How can a small helical protein cover a surface that mixes oily and charged side chains, spread over both helices and loops? Whatever it buries must give up contact with water, and each kind of group needs something different in return. The target here is an HTH domain-containing protein, possibly just one domain of it.

Target sequence: MGTFISTKGRYAIRFLIDLAEHADEERIPLKDVAERQKISLKYLETFMPSLVKAGLVSGSHGKGGGYSLLRSPSQIMIGTVLRVTEGSIATVACLENGGVECERAAYCKTLPMWRKLDSLITEYLDSVSLQDLIDGTSTEQAPCPFDILPEDSSQL

Starting minibinder, 88 residues: DDEEKSDRELYRLLEERLRILNNPSSRREAAVAFIEIYQILKLMAKRSSADSPLREIILEPLELFRQIADIIFLPRDARYRKKKRKKN

This is the structural model for those sequences.
Amino acid sequence: MGTFISTKGRYAIRFLIDLAEHADEERIPLKDVAERQKISLKYLETFMPSLVKAGLVSGSHGKGGGYSLLRSPSQIMIGTVLRVTEGSIATVACLENGGVECERAAYCKTLPMWRKLDSLITEYLDSVSLQDLIDGTSTEQAPCPFDILPEDSSQL
Amino acid sequence: DDEEKSDRELYRLLEERLRILNNPSSRREAAVAFIEIYQILKLMAKRSSADSPLREIILEPLELFRQIADIIFLPRDARYRKKKRKKN
């Protein structure tokens, strides 16, 4: 069975971006990130041990504590963050067993494509850094997926 | 013109976009390819009947792409603009 990206993965990435954007501070209290990002402090605390264990951040929670990035944002790959927080990057798990049944020839013919897709998603996420997300909304050329839909707008 | 494309053509387009995603010439090209893959998957899911076993196979990658798009594209413009204003 495949693993979908949960709220944990999304919030971990937003947390790391916030640390990167405030990197001129020595250590950033988790409460400050919670307030800026509109994420519950209790929820942030649930995945801090995983990020510390993975060597992505250093610091501690508690009175007088705080966190900072341990690696440059250009060295933190999104695939790495998602594996730390989700266990595995998403997989289309039904594809591992040949689909629903082998008697369904249409599924068998398309299964190699779906396995390729899973591999490419993994490779893509391992090629996108935290810095790319920080920089990827350059005002001149940044794509907005919801503003560029000339062919699909009439079909939804 | 997505109403005139055959299923065979959709699979071919999907393969082309996957090749681009695997070896993009720029970050913009990768982002466009990713969006196009998402739209192709949406169309394939829409064309499949509610009873079709193929629909279930398509829905998993479709949901995955939606979740990745939420990470990569949403809501970075607002945060980027705030950072830019502070630096001005």

Every structure and outcome here is a computed prediction, and none comes from a laboratory measurement. Each mutant is made from the best design so far, the incumbent, and compared with it. Swaps always refer to the binder. The first incumbent is the starting design, which has no reliably predicted position on the target.

What does N22F, in the binder's first helix, do? It leaves predicted binding about the same. A polar amide becomes an aromatic ring, but neither version docks convincingly, so there are no contacts to compare. The starting design stays.

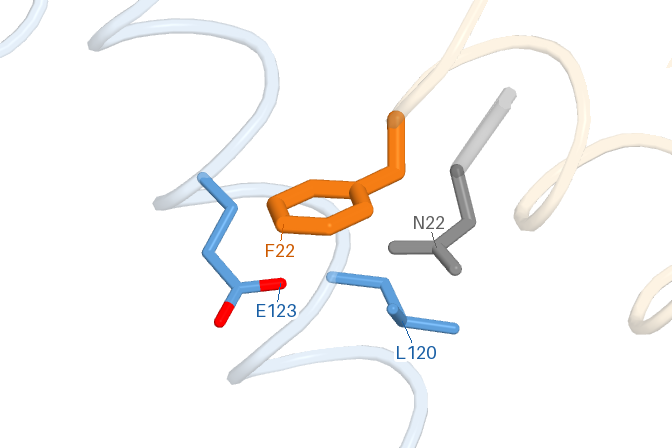
N22F is shown with target Leu120 and Glu123, with the old side chain gray, the new one orange and target residues blue, as in all close-ups. Each close-up shows one of several predicted models, with close polar atoms joined by dashes; the text goes by what most predictions agree on, which may be fewer bonds.

How does F73I fare in the third helix? It scores below the incumbent and is dropped. Isoleucine keeps the position hydrophobic but replaces a flat ring with a smaller, branched group. Shape may matter here, though the binder's placement is too uncertain to tell.

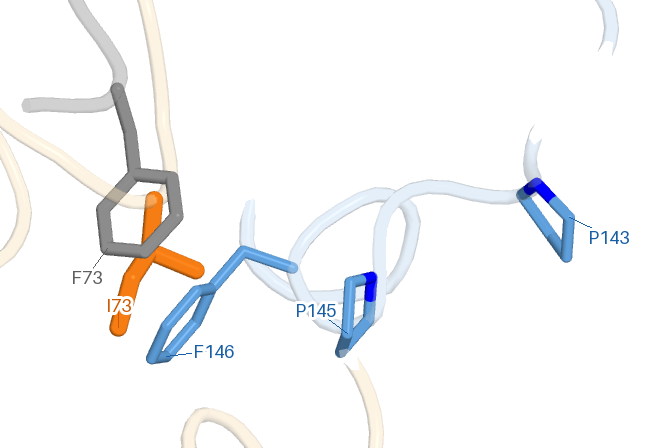
F73I is shown with target Pro143, Pro145 and Phe146.

What about F65R, in the same helix? The result is a predicted loss. Arginine would be costly to bury without a partner for its charge, but that is only an inference, since neither design settles on the target.

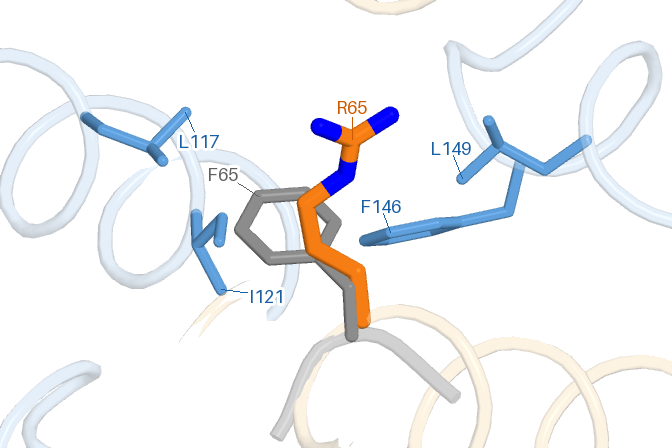
F65R appears with target Leu117, Ile121, Phe146 and Leu149.

What follows from R27E+I72M, in the second and third helices? This mutant is predicted to bind worse. One swap reverses a charge, and the other makes a branched side chain longer and more flexible. With no trustworthy complex and neither swap tested alone, the blame cannot be assigned.

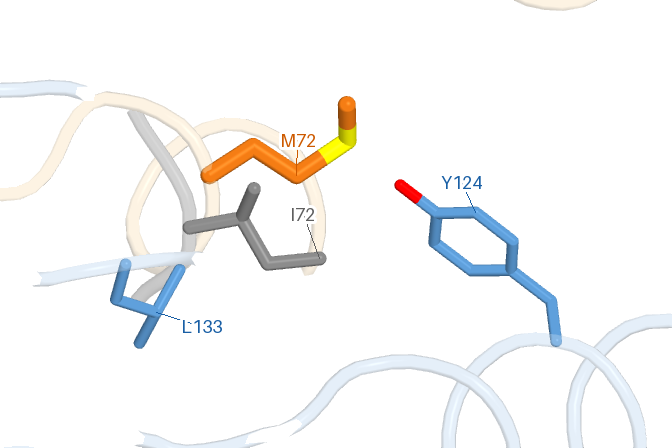
I72M is shown with target Tyr124 and Leu133.

How does the second helix take I35P? The mutant scores below the starting design. Proline lacks the backbone hydrogen that helical bonding needs, so it may disturb the fold. No dependable contacts are available to explain the result.

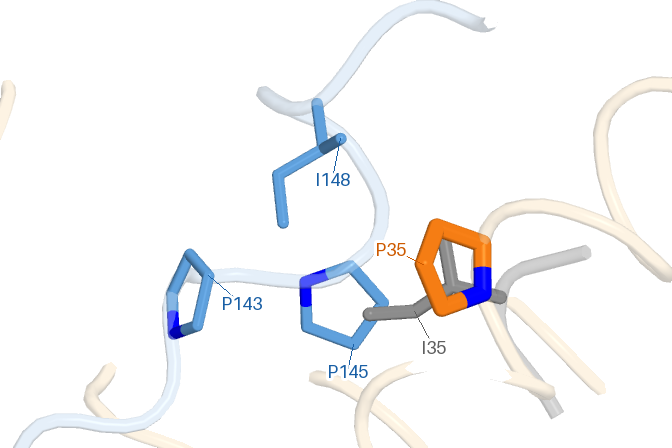
I35P appears with target Pro143, Pro145 and Ile148.

Does Y80L, in the fourth helix, make a difference? It scores about level, and the starting design remains the incumbent. The leucine finds no consistent partner on the target, which may be why trading away the tyrosine ring matters so little.

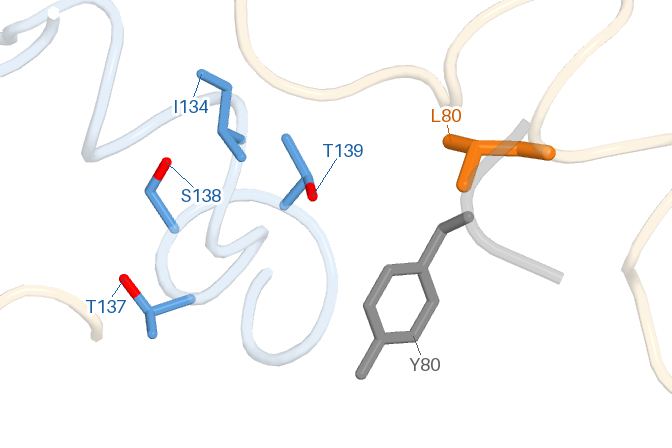
Y80L is shown with target Ile134, Thr137, Ser138 and Thr139.

What happens with P61F, in the third helix? It brings a large predicted gain and becomes the incumbent. The binder now has a well-defined placement, with its Phe61 against target Val92, Leu95, Trp114, Leu117, Asp118 and Ile121. That mostly hydrophobic pocket suits a large nonpolar ring. Removing proline may also regularize the helix, and this swap cannot separate the two effects.

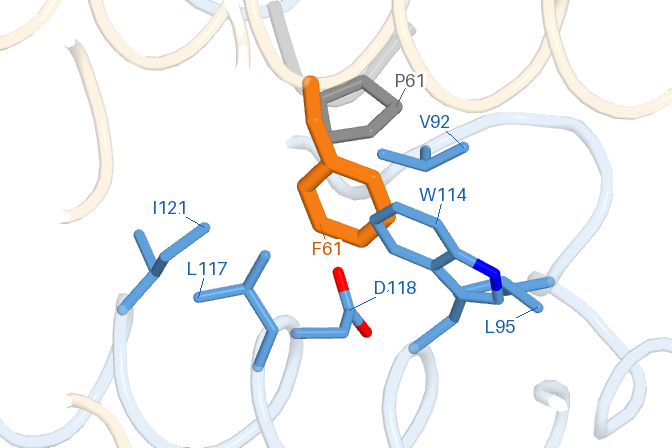
P61F appears with target Val92, Leu95, Trp114, Leu117, Asp118 and Ile121.

With Phe61 in place, what does L74F do in the loop after the third helix? It scores above the incumbent and is kept. Leucine had no lasting contact with the target, whereas phenylalanine rests against target Cys144 and Phe146, probably helped by its broader surface. Elsewhere, binder Glu56, Glu63 and Pro75 pick up target Cys94, Phe4 and Ile17, respectively.

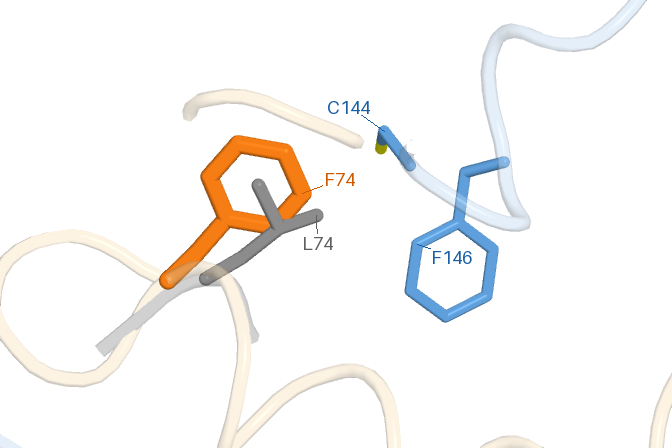
L74F is shown with target Cys144 and Phe146.

And the same ring in the second helix, as A31F? This is a predicted loss, so alanine stays. Binder Ala31 only grazed target Tyr124 and Ser138. Phenylalanine meets target Pro145 instead, and the binder shifts. Some contacts form, including binder Ile35 with target Phe146, but binder Arg27 loses its salt bridge to target Asp132 and binder Tyr38 leaves Pro145. The ring seems too bulky for the previous arrangement.

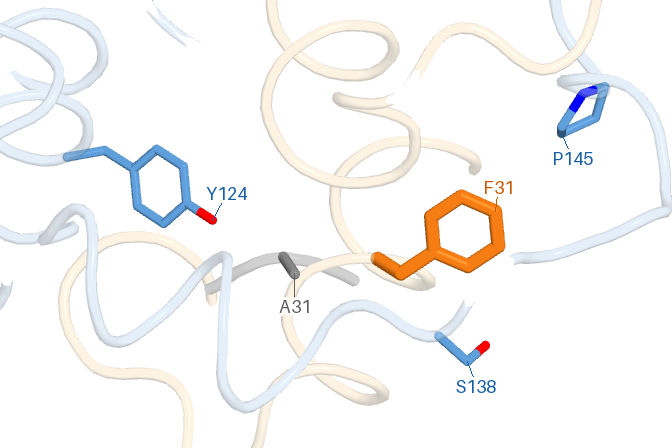
A31F appears with target Tyr124, Ser138 and Pro145.

What is the effect of L21V, in the first helix? The mutant scores far below the incumbent. Leucine touched both Leu120 and Tyr124 of the target, while the shorter valine reaches only Tyr124. The binder moves, and despite new contacts elsewhere, its Asn22, Tyr38 and Pro53 part from target Leu120, Pro145 and Arg104. Lost reach and valine's poorer fit to helices may both contribute.

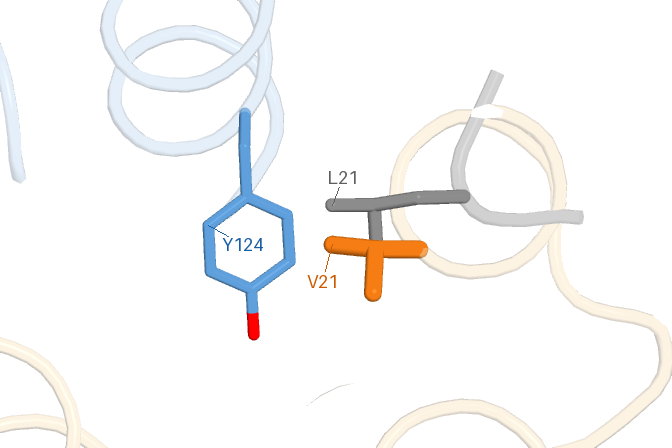
L21V is shown with target Tyr124, with the old binder laid onto the new pose.

Does R27K, one positive side chain for another in the second helix, change anything? It is predicted to bind better and is carried forward. Lysine lies against target Asp132 and forms a salt bridge with it, just as arginine did. Binder Leu54 gains a contact with target Ala106, but the local contacts do not explain the improvement.

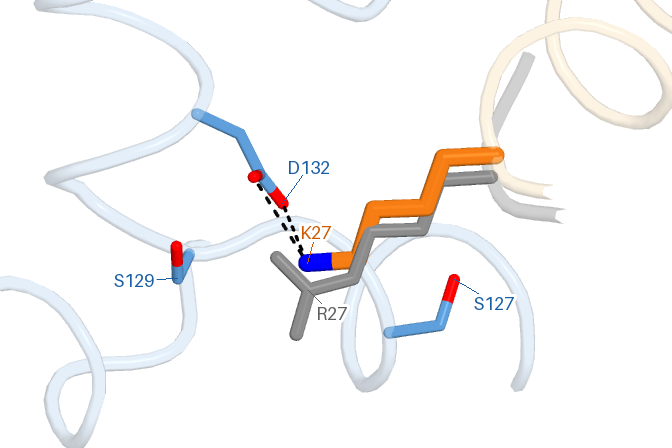
R27K appears with target Ser127, Ser129 and Asp132.

How does L18D fare in the first helix? It scores below the incumbent. Leucine covered target Leu117 and Leu120, and aspartate retains only Leu120. A short, charged group is probably a poor match for these oily neighbours. Among other losses, binder Asn22 gives up its hydrogen bond to target Lys116.

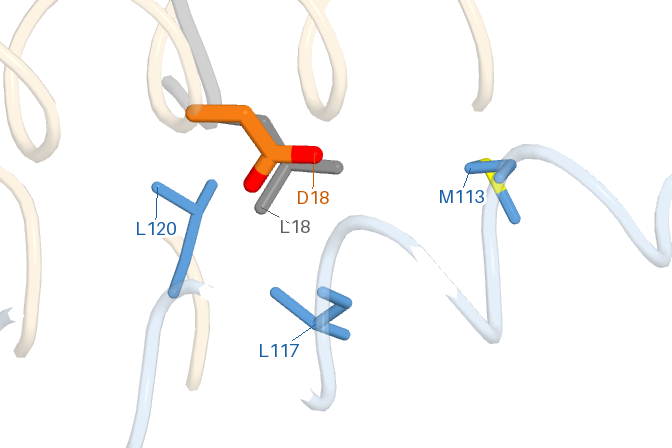
L18D is shown with target Met113, Leu117 and Leu120.

What comes of I57L+L64N, both in the third helix? The pair gives a large predicted loss. At binder position 57, leucine keeps target Tyr107 and Trp114 but exchanges Cys94 and Leu95 for Val92. At position 64, asparagine keeps target Phe4 and hydrogen-bonds to the Thr91 backbone, but loses Ile121. The binder shifts, gaining contacts with target Ile148 and Leu149 while shedding some at Met113, Leu120 and Asp132. Disrupted hydrophobic packing is a plausible cause, though either swap or both could be responsible.

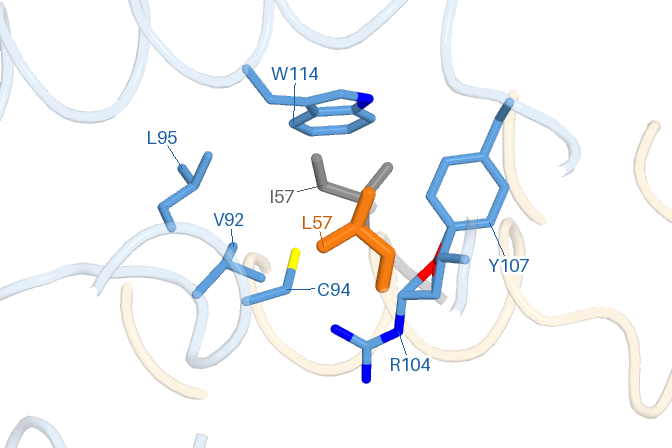
I57L appears with target Val92, Cys94, Leu95, Arg104, Tyr107 and Trp114.

What does I58V do in that same helix? Predicted binding is essentially unchanged, and the incumbent stays. Both side chains touch target Trp114, suggesting that the extra carbon is dispensable. Changes elsewhere run both ways: binder Leu14 gains Trp114, for example, while binder Ile57 loses target Tyr107.

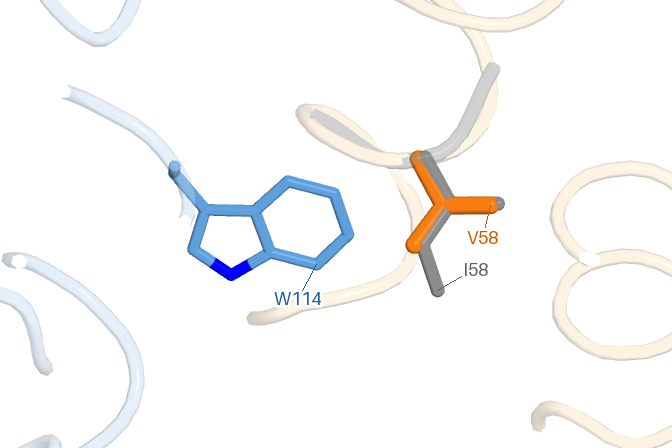
I58V is shown with target Trp114.

How does L18M+R28P, in the first and second helices, compare? It scores above the incumbent, and both swaps are kept. Methionine retains leucine's contacts with target Leu117 and Leu120 and extends to Met113 and Lys116, as a long, flexible nonpolar chain can. Proline gives up arginine's hydrogen bond to the target Glu140 backbone and sits against Ser138 and Gln141. It lies near the start of its helix, where proline is usually easier to accommodate. Binder Ala31 and Val32 also gain target Thr139 and Gln141. Neither swap can be credited alone.

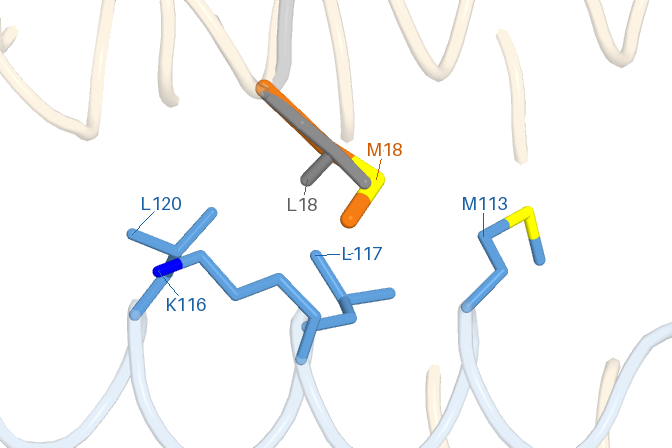
L18M appears with target Met113, Lys116, Leu117 and Leu120.

What does a charge in the first helix, from N22D, bring? The mutant scores about even with the incumbent and is not adopted. Asparagine's hydrogen bond to target Lys116 becomes a salt bridge, and contact with Leu120 persists. However, the new negative charge lies near target Glu123, so repulsion may offset the attraction. Binder Glu63 also loses target Phe4.

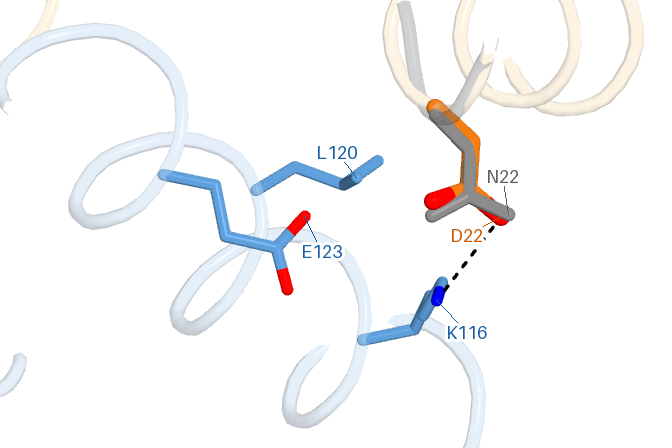
N22D is shown with target Lys116, Leu120 and Glu123.

The best design overall carries L18M+R27K+R28P+P61F+L74F. It is predicted to bind far better than the start, with a confidently modelled interface.

Final sequence: DDEEKSDRELYRLLEERMRILNNPSSKPEAAVAFIEIYQILKLMAKRSSADSPLREIILEFLELFRQIADIIFFPRDARYRKKKRKKN

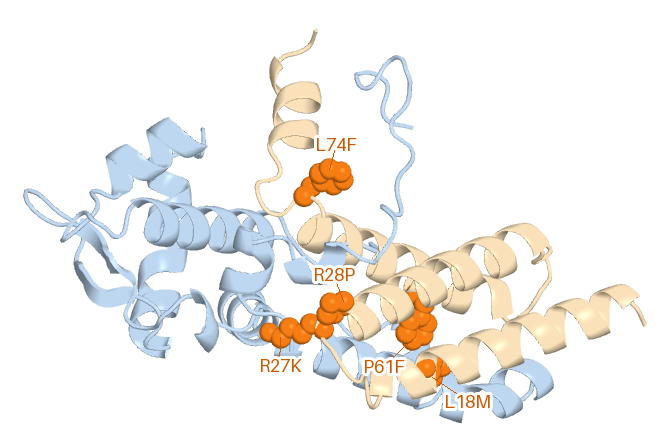
The whole final complex is shown with the target pale blue, the binder pale orange and the side chains that differ from the start as orange spheres.

What, then, does this target want from a binder? The predictions favor a hydrophobic face centred on the third helix, with phenylalanine at binder position 61 filling the pocket around target Trp114, Leu117 and Ile121. Binder Ile57, Leu64 and Phe65 surround it with nonpolar packing, and position 58 accepts isoleucine or valine. Aromatic rings are favored at binder positions 73 and 74, against the target loop running through Pro143 to Phe146.

On the first helix, the predictions favor nonpolar side chains with enough reach: methionine or leucine at 18, and leucine at 21 against target Tyr124. On the second, they favor lysine at 27 opposite target Asp132, and a small residue at 31. Binder Asp70 and Arg76 also form modelled salt bridges to target Arg10 and Glu21, though no swap tests them.

The predictions argue against charge at binder positions 18 and 65, shortening at 21, bulk at 31, and proline well inside a helix, as at 35 or 61. They also suggest that a new salt bridge may bring little when a like charge sits beside it.